# Reading a nanobody interface with a DUF2835 protein

Our target is a DUF2835 domain-containing protein from Oceanospirillaceae: MMQRIIVDLNISSDEYLRYYQGDARTVLAYSTDGRKVRFPAGVLQRVVTRDGVRGRFAILFNQQGKFEGIERVG

Our starting binder is this nanobody: EVQLVESGGGLVQPGRSLTLSCAASGFTVIPLNMGWYRQAPGKQRELVAAIFPVVPLYADSVKGRFTISRDNAKNSIYLQMNSLRPEDTALYYCAAVPQDYGNKYWGQGTQVTVSS

This is the structural model for those sequences.
């Protein structure tokens, strides 16, 4: 059974590209319930647009805590 | 064995165009994304353009001048470079990110020189 953590993201395309190319490979975000969530910037590749990554997303984890994917939820 | 092979580099005059190609082989699953980086002498390697599942994204310095594209039938990506400037002179590298978010794979590079 997968776990879901809901985050609000407001990342510009330029900011995302800096994560993507550089040493800053981890995105820090806060869940809607206030917890810190760190995840690889690579998780966002499926949802990045010309405006970056903006909106509310569910980050999916397996039972071992491995990142499985991301879905837009709002 | 994963291989990325760049081609199409050369010496061109300012204002002219070049098309770079990168052929990928040895992937068991199509890469999640592919892109182009460049490195000028004495400078750090920088992202030029990357093609993501939804859209391509570009560094500010090349927006409007460069276009990245992908041909899945040939398992290749291309970089169309228009309105070339001396500051575009660099060794251009192809890169691919595997589906498991592992380390990027890199090509050997192809030299682009823009000079009068």
């Amino acid at each position: 059974m997968m776990q879901r953590i809901i985050v609000d993201l407001n990342i510009s395309s330029d900011e995302y590209l800096r994560y993507y190319q550089g040493d800053a490979r981890t995105v820090l975000a806060y869940s809607t319930d206030g917890r810190k969530v760190r995840f690889p910037a690579g998780v966002l590749q499926r949802v990045v647009t010309r405006d970056g990554v903006r909106g509310r997303f569910a980050i999916l984890f397996n039972q071992q805590g491995k990142f499985e994917g991301i879905e837009r939820v709002g | 064995e994963v291989q990325l092979v760049e081609s199409g580099g050369g010496l061109v005059q300012p204002g002219r165009s070049l098309t770079l190609s990168c052929a990928a082989s040895g992937f068991t699953v199509i890469p999640l994304n592919m892109g182009w980086y460049r490195q000028a002498p004495g400078k750090q390697r920088e992202l030029v353009a990357a093609i993501f599942p939804v859209v391509p994204l570009y560094a500010d310095s090349v927006k409007g001048r460069f276009t990245i594209s992908r041909d899945n039938a040939k398992n290749s990506i291309y970089l169309q470079m228009n309105s070339l400037r001396p500051e575009d002179t660099a060794l251009y590298y192809c890169a691919a990110v595997p589906q498991d978010y592992g380390n990027k794979y890199w090509g050997q590079g192809t030299q682009v020189t823009v000079s009068s």

Let's look at the site. The target offers two helical stretches, one bearing Tyr16, Leu17, Tyr20 and Gln21, the other Gly42, Val43 and Gln45, followed by a loop with Arg46, Val48 and Thr49. The nanobody meets them with its three CDR loops and part of its framework. Numbering is sequential along each chain, with no antibody scheme.

Every structure here, and every verdict on binding, is computed rather than measured. Each trial makes two substitutions in the working design, the best binder so far, and is compared with it.

## Trial 1: Leu32 to Val, Asn33 to Ser

Following Leu32 to Val and Asn33 to Ser, the nanobody is predicted to bind far more tightly. Both smaller CDR1 residues keep their partners: Val32 rests against target Gln45 and Arg46, and Ser33 hydrogen-bonds to target Tyr20 and Gln45. Binder Val97 now reaches that glutamine too, so less bulk may allow a closer fit. We carry both forward.

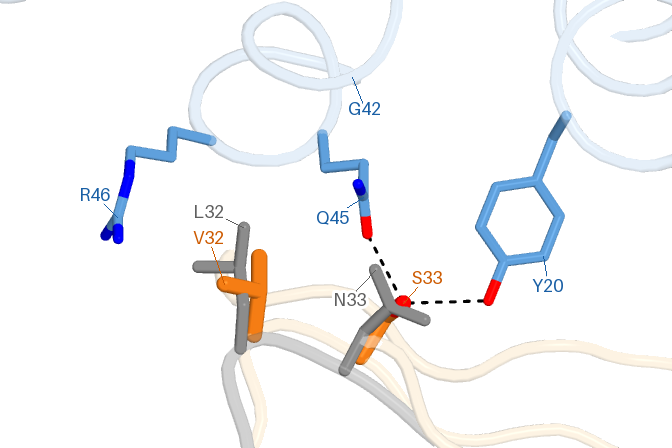
Leu32 to Val and Asn33 to Ser, with old side chains gray, new ones orange, and target Tyr20, Gly42, Gln45 and Arg46 blue. In every panel, a dashed line is a polar contact in that particular model; some don't hold up in repeat predictions, and the text doesn't count them.

## Trial 2: Phe52 to Ile, Tyr101 to Ile

Relative to the working design, Phe52 to Ile with Tyr101 to Ile makes a much poorer predicted binder. In CDR2, Phe52 spans target Tyr16, Leu17, Tyr20, Gln45 and Val48; in CDR3, Tyr101 covers target Gly42, Val43 and Phe67. Without these rings, the variant cannot be placed reliably.

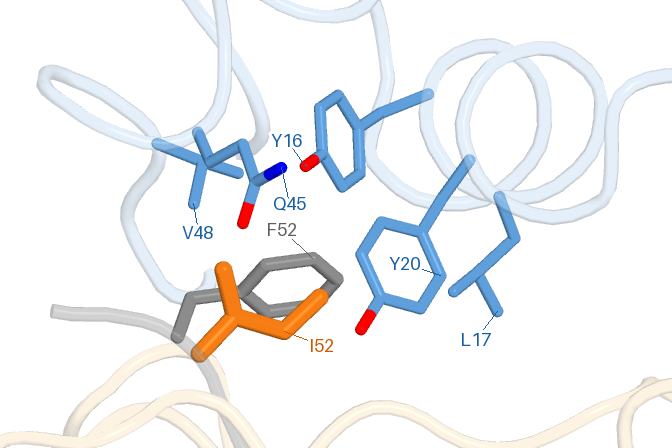
Phe52 to Ile among target Tyr16, Tyr20 and Val48.

## Trial 3: Phe52 to Ser, Val97 to Gln

Under Phe52 to Ser and Val97 to Gln, computed binding is far worse. Both original residues lie against target Tyr20 and Gln45. Polar replacements plausibly strip away hydrophobic cover, though we have no dependable structure to check.

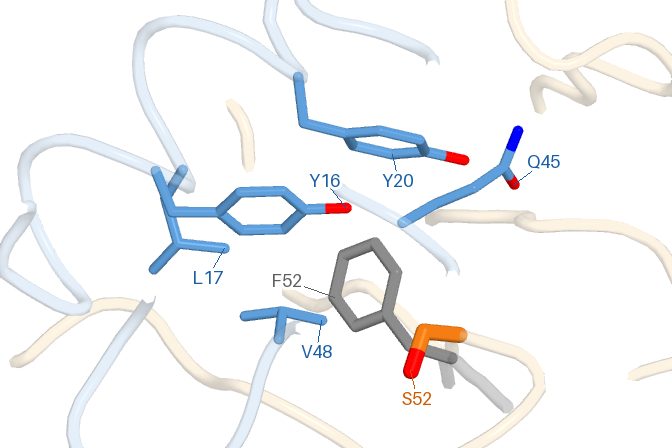
Phe52 to Ser beside target Tyr16, Tyr20 and Gln45.

## Trial 4: Ser33 to Gly, Phe52 to Ile

With Ser33 to Gly and Phe52 to Ile, predicted binding falls far below the working design's. Glycine has no hydroxyl to offer target Tyr20 or Gln45, and isoleucine lacks phenylalanine's flat face. Either could matter, but how this variant sits is uncertain.

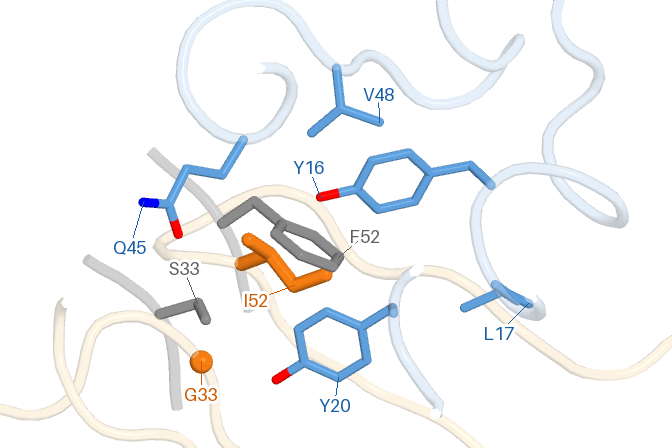
Ser33 to Gly and Phe52 to Ile near target Tyr20, Gln45 and Val48.

## Trial 5: Ser33 to Trp, Lys104 to His

Once Ser33 to Trp and Lys104 to His are introduced, the modelled interaction weakens. Tryptophan touches target Tyr20 but loses serine's hydrogen bonds, while CDR3's position 104 trades a bond to that tyrosine's backbone for one to target Arg25. Binder Leu47 and Ala50 also leave the tyrosine, perhaps displaced by the added bulk.

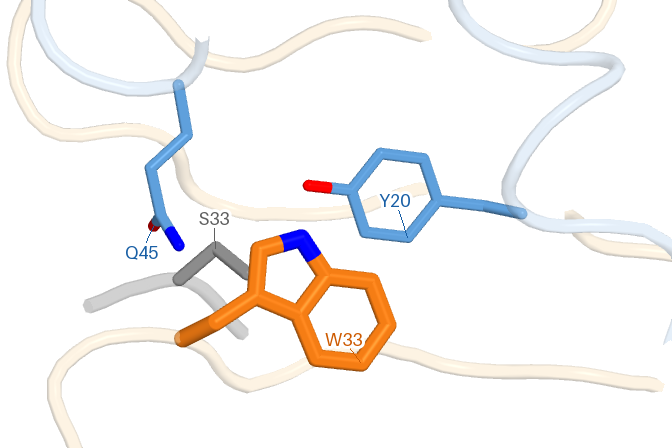
Ser33 to Trp beside target Tyr20 and Gln45.

## Trial 6: Val32 to Asp, Pro53 to Asn

For Val32 to Asp with Pro53 to Asn, we'd expect weaker binding. Asp32 gains a salt bridge with target Arg46, but CDR2's position 53 loses its packing against that arginine. The charge pair may not repay the lost contact and the cost of shedding water.

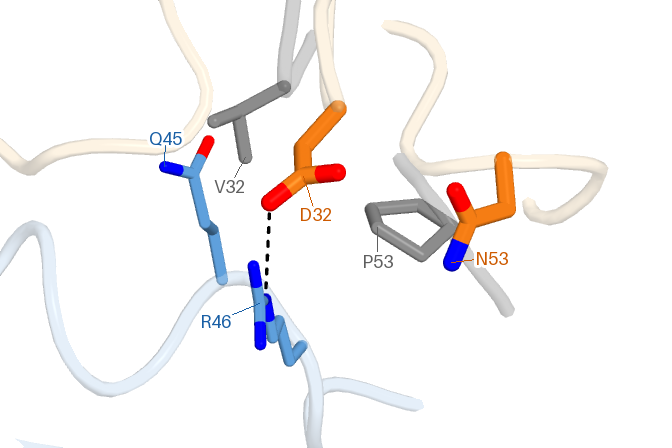
Val32 to Asp and Pro53 to Asn beside target Gln45 and Arg46.

## Trial 7: Ala50 to Met, Tyr101 to His

Following Ala50 to Met and Tyr101 to His, the nanobody is predicted to bind more tightly. In CDR2, alanine reaches only target Tyr20; the longer, flexible methionine adds target Leu17. His101 merely grazes target Pro40 and Gly42, giving up tyrosine's packing and its bond to target Arg46.

Elsewhere, binder Ser33 lets go of target Tyr20 as framework Tyr37 engages its backbone and packs against it. Better filling around this helix may outweigh the losses, though we cannot separate the substitutions. Both join the working design.

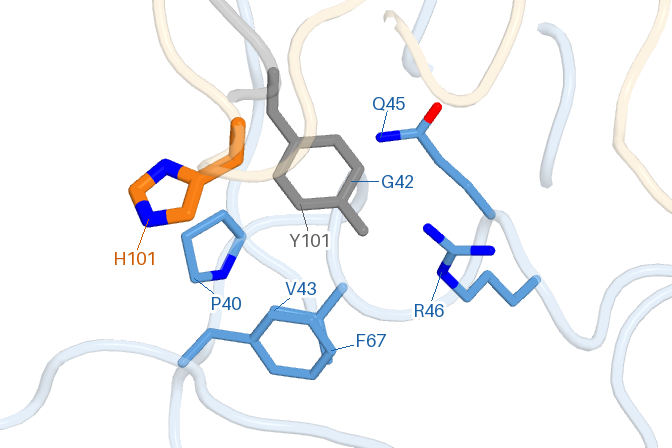
Tyr101 to His near target Pro40, Gly42, Arg46 and Phe67.

## Trial 8: Phe52 to Leu, Val55 to Thr

Phe52 to Leu with Val55 to Thr makes a much poorer predicted binder. Leucine keeps target Tyr16 and Val48 but misses Tyr20, suggesting that hydrophobicity cannot replace a ring's reach. Thr55, also in CDR2, retains valine's contacts with target Thr49 and Arg50 but is more polar.

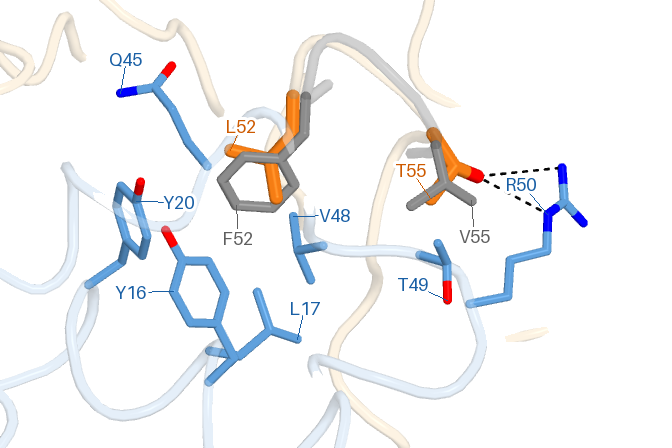
Phe52 to Leu and Val55 to Thr near target Tyr16, Tyr20, Val48 and Thr49.

## Trial 9: Val55 to Tyr, Pro98 to Asp

Under Val55 to Tyr and Pro98 to Asp, computed binding is far worse. Position 55 still meets target Thr49 and Arg50, and Asp98 only brushes target Gln45, while some framework contacts with target Tyr20 and Gln21 disappear. Pro98 has no lasting target contact, but its rigidity may help shape CDR3.

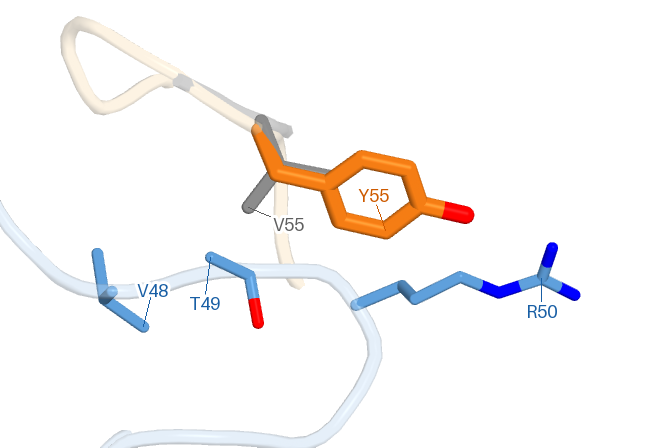
Val55 to Tyr beside target Val48, Thr49 and Arg50.

## Trial 10: Val32 to Leu, Val97 to Ile

With Val32 to Leu and Val97 to Ile, predicted binding improves on the working design's. The partners are unchanged: target Gln45 and Arg46 for position 32, now back to its starting leucine, and target Tyr20 for position 97. An extra carbon apiece may fill space more snugly. We keep both.

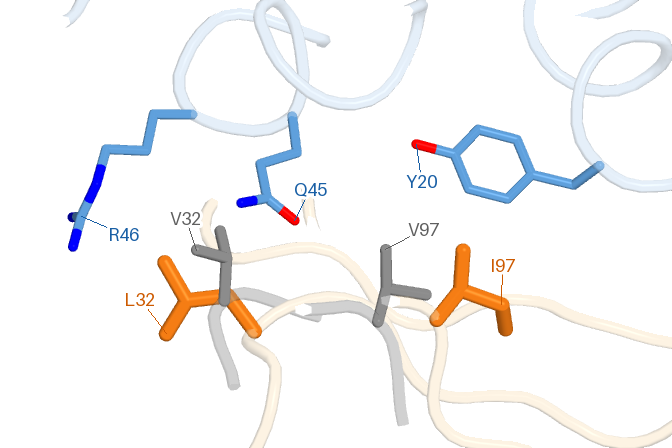
Val32 to Leu and Val97 to Ile beside target Tyr20, Gln45 and Arg46.

## Trial 11: Leu32 to His, Phe52 to Asn

Once Leu32 to His and Phe52 to Asn are introduced, the modelled interaction weakens sharply. His32 loses hold of target Gln45 and Arg46. Asn52 hydrogen-bonds to target Tyr16 and touches Gln45, apparently a poor exchange for aromatic packing on target Tyr16, Tyr20 and Val48.

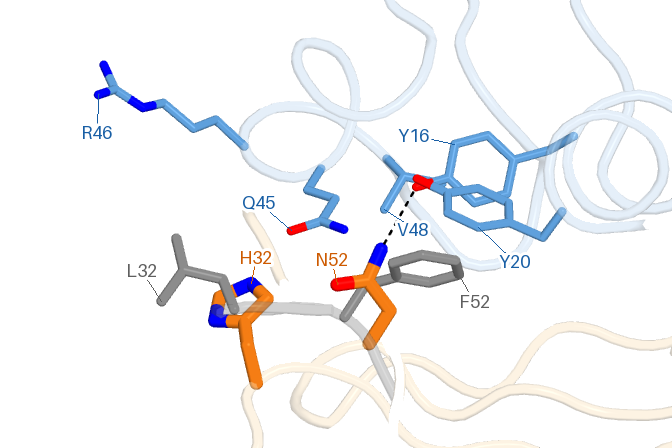
Leu32 to His and Phe52 to Asn among target Tyr16, Tyr20, Gln45 and Arg46.

## Trial 12: Leu57 to Thr, Ala59 to Val

For Leu57 to Thr with Ala59 to Val, both in CDR2, we'd expect much weaker binding. The shorter threonine keeps target Leu17 but loses Ser13, and Val59, like alanine, only skims the surface. Binder His101 also loses a backbone bond to target Arg25. These modest changes only partly explain the drop.

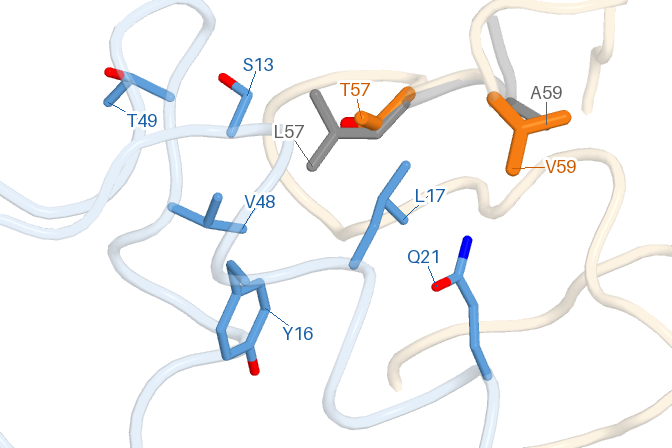
Leu57 to Thr and Ala59 to Val near target Ser13, Leu17 and Gln21.

## Trial 13: Val55 to Leu, Leu57 to Phe

Following Val55 to Leu and Leu57 to Phe, the nanobody is predicted to bind far less tightly. The larger residues add target Arg50 and Val48, respectively. Yet framework Lys63 loses its salt bridge to target Asp14, and binder His101 its bond to target Arg25. Extra bulk may shift the whole binder.

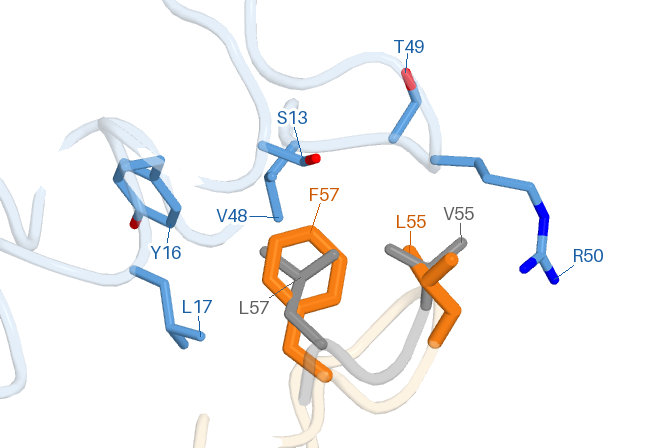
Val55 to Leu and Leu57 to Phe near target Leu17, Val48 and Arg50.

## Trial 14: Val55 to Lys, His101 to Tyr

Val55 to Lys with His101 to Tyr makes a much poorer predicted binder. In the working design, His101 now nestles against target Tyr20, Arg25 and Ala41, and Val55 against target Thr49. Tyrosine might not fit that niche, or lysine might repel target Arg50; no trustworthy arrangement emerges to tell us.

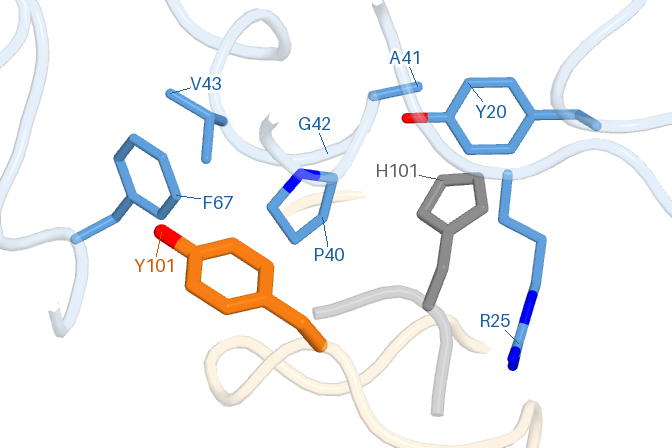
His101 to Tyr, laid onto the earlier design's pose, near target Tyr20, Arg25 and Ala41.

## Trial 15: Val54 to Glu, His101 to Tyr

Under Val54 to Glu and His101 to Tyr, computed binding is essentially unaffected. CDR2's position 54 hardly meets target Arg46 and Val48 either way. Tyr101 exchanges histidine's contacts, including its hydrogen bonds, for packing on target Pro40, Gly42, Val43 and Phe67. Tyrosine thus seems tolerable, which casts suspicion on Lys55 in the previous trial. The working design stays.

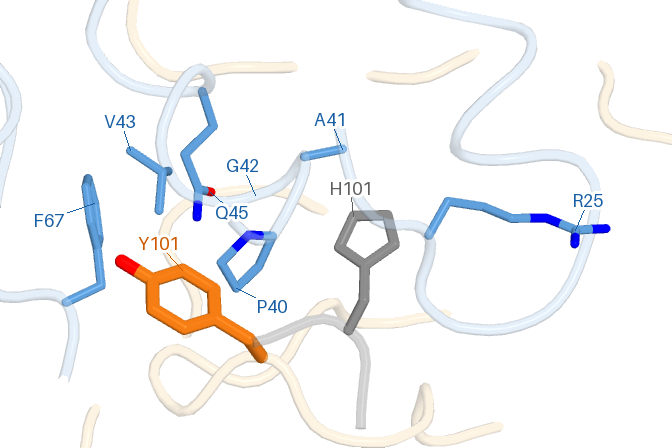
His101 to Tyr among target Pro40, Gly42, Val43 and Phe67.

## Trial 16: Ser33 to Asn, Gly102 to Lys

With Ser33 to Asn and Gly102 to Lys, predicted binding falls far below the working design's. Asn33 gains contact with target Tyr20 but loses serine's backbone bond to target Gln45. Lys102 loses glycine's backbone bond to target Arg25, perhaps because CDR3 needs a bend that glycine makes easily.

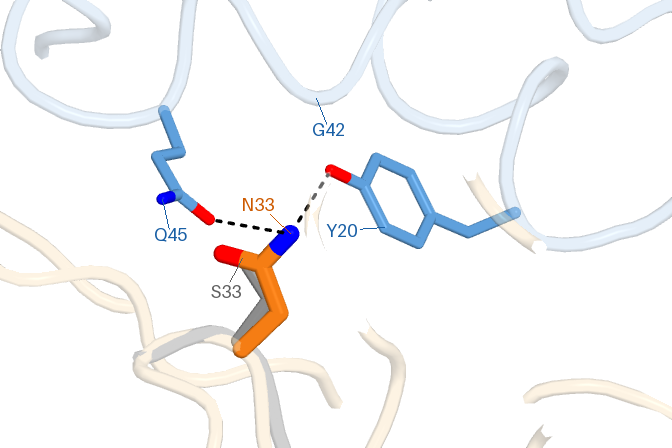
Ser33 to Asn beside target Tyr20, Gly42 and Gln45.

## Trial 17: Phe52 to Pro, His101 to Tyr

Once Phe52 to Pro and His101 to Tyr are introduced, the modelled interaction weakens greatly. Proline keeps target Val48 but abandons Tyr16 and Tyr20, while binder Tyr101 shifts onto target Thr26, Phe39 and Pro40. Given trial 15, proline is the likelier cause.

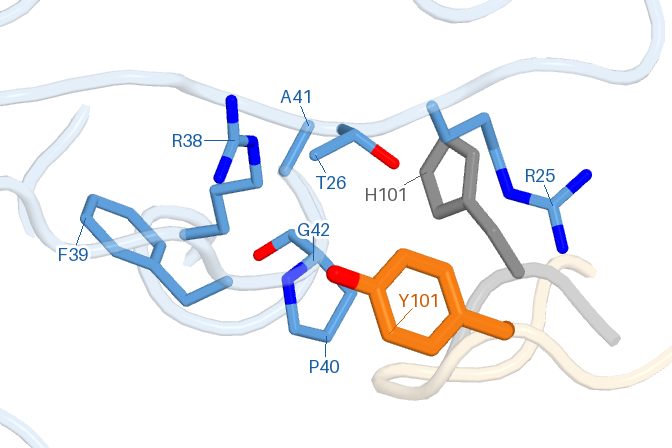
His101 to Tyr near target Arg25, Thr26, Phe39 and Pro40.

## Trial 18: Leu32 to Asp, Val55 to Pro

For Leu32 to Asp with Val55 to Pro, we'd expect much weaker binding. Aspartate removes leucine's nonpolar surface from target Gln45 and Arg46, and proline may distort CDR2 beside target Thr49. Both ideas are tentative, since the variant finds no convincing placement.

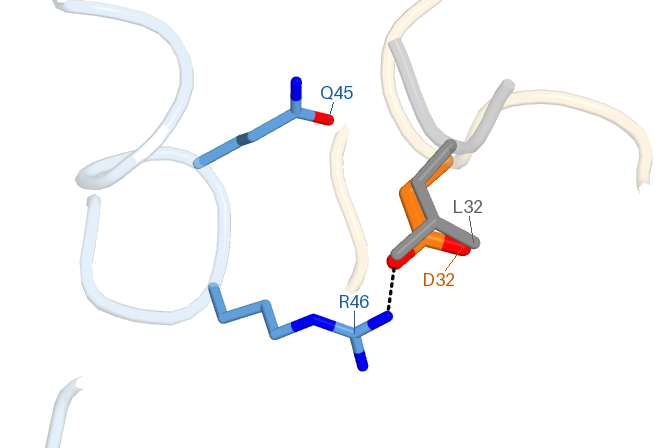
Leu32 to Asp beside target Gln45 and Arg46.

## Trial 19: Phe52 to Val, Pro53 to Leu

Following Phe52 to Val and Pro53 to Leu, the nanobody is predicted to bind less tightly. Valine touches target Gln45 and Val48 but neither tyrosine, and Leu53 loses proline's contacts with target Gln45 and Arg46. Binder Met50 and Leu57 pick up target Tyr16, possibly cushioning the loss.

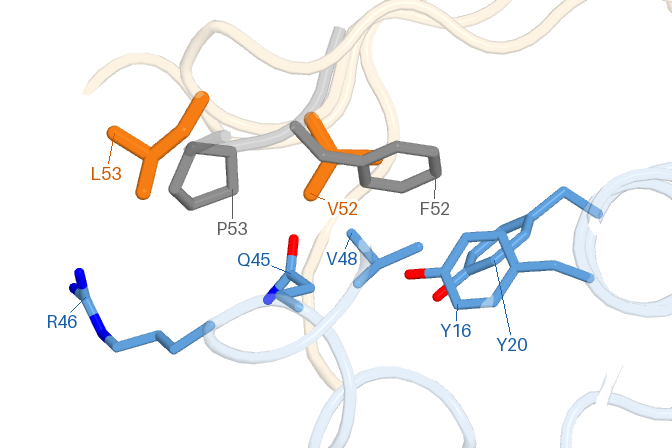
Phe52 to Val and Pro53 to Leu among target Tyr16, Tyr20, Arg46 and Val48.

## What this target wants

The best design overall comes from trial 10: EVQLVESGGGLVQPGRSLTLSCAASGFTVIPLSMGWYRQAPGKQRELVAMIFPVVPLYADSVKGRFTISRDNAKNSIYLQMNSLRPEDTALYYCAAIPQDHGNKYWGQGTQVTVSS

It carries Asn33 to Ser, Ala50 to Met, Val97 to Ile and Tyr101 to His. It is predicted to bind far better than the start, with moderate confidence in the modelled interface.

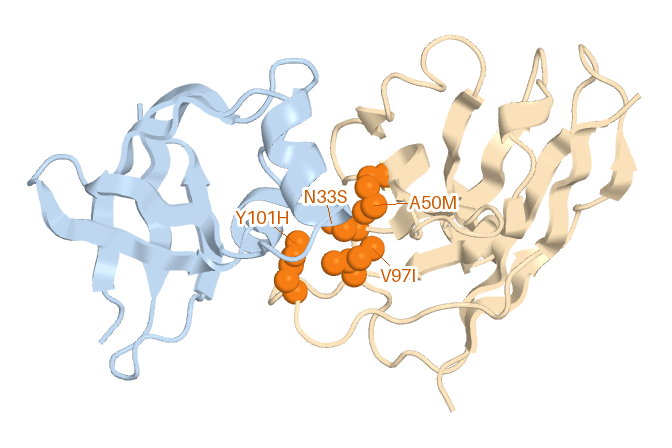
The final complex, with the target pale blue, the binder pale orange and side chains that differ from the start as orange spheres.

So what do we take home? Because substitutions come in pairs, each preference is an inference. The predictions favor a hydrophobic cluster around target Tyr20, built from binder Tyr37, Leu47, Met50, Phe52 and Ile97. The case for an aromatic ring at binder position 52 is the most repeated, since every variant lacking it fares worse.

Around target Gln45 and Arg46, they favor an aliphatic residue at binder position 32, a small hydrogen-bonding serine at 33 and proline at 53. In CDR3, histidine or tyrosine can serve at 101, with glycine beside it at 102. Binder Val55 and Leu57 appear well sized for target Thr49 and Leu17, respectively, and framework Lys63 supplies a positive partner for target Asp14.

The predictions argue against enlarging binder positions 55 and 57 or making them polar, against bulk at 33, and against giving up close nonpolar packing for a lone hydrogen bond or salt bridge.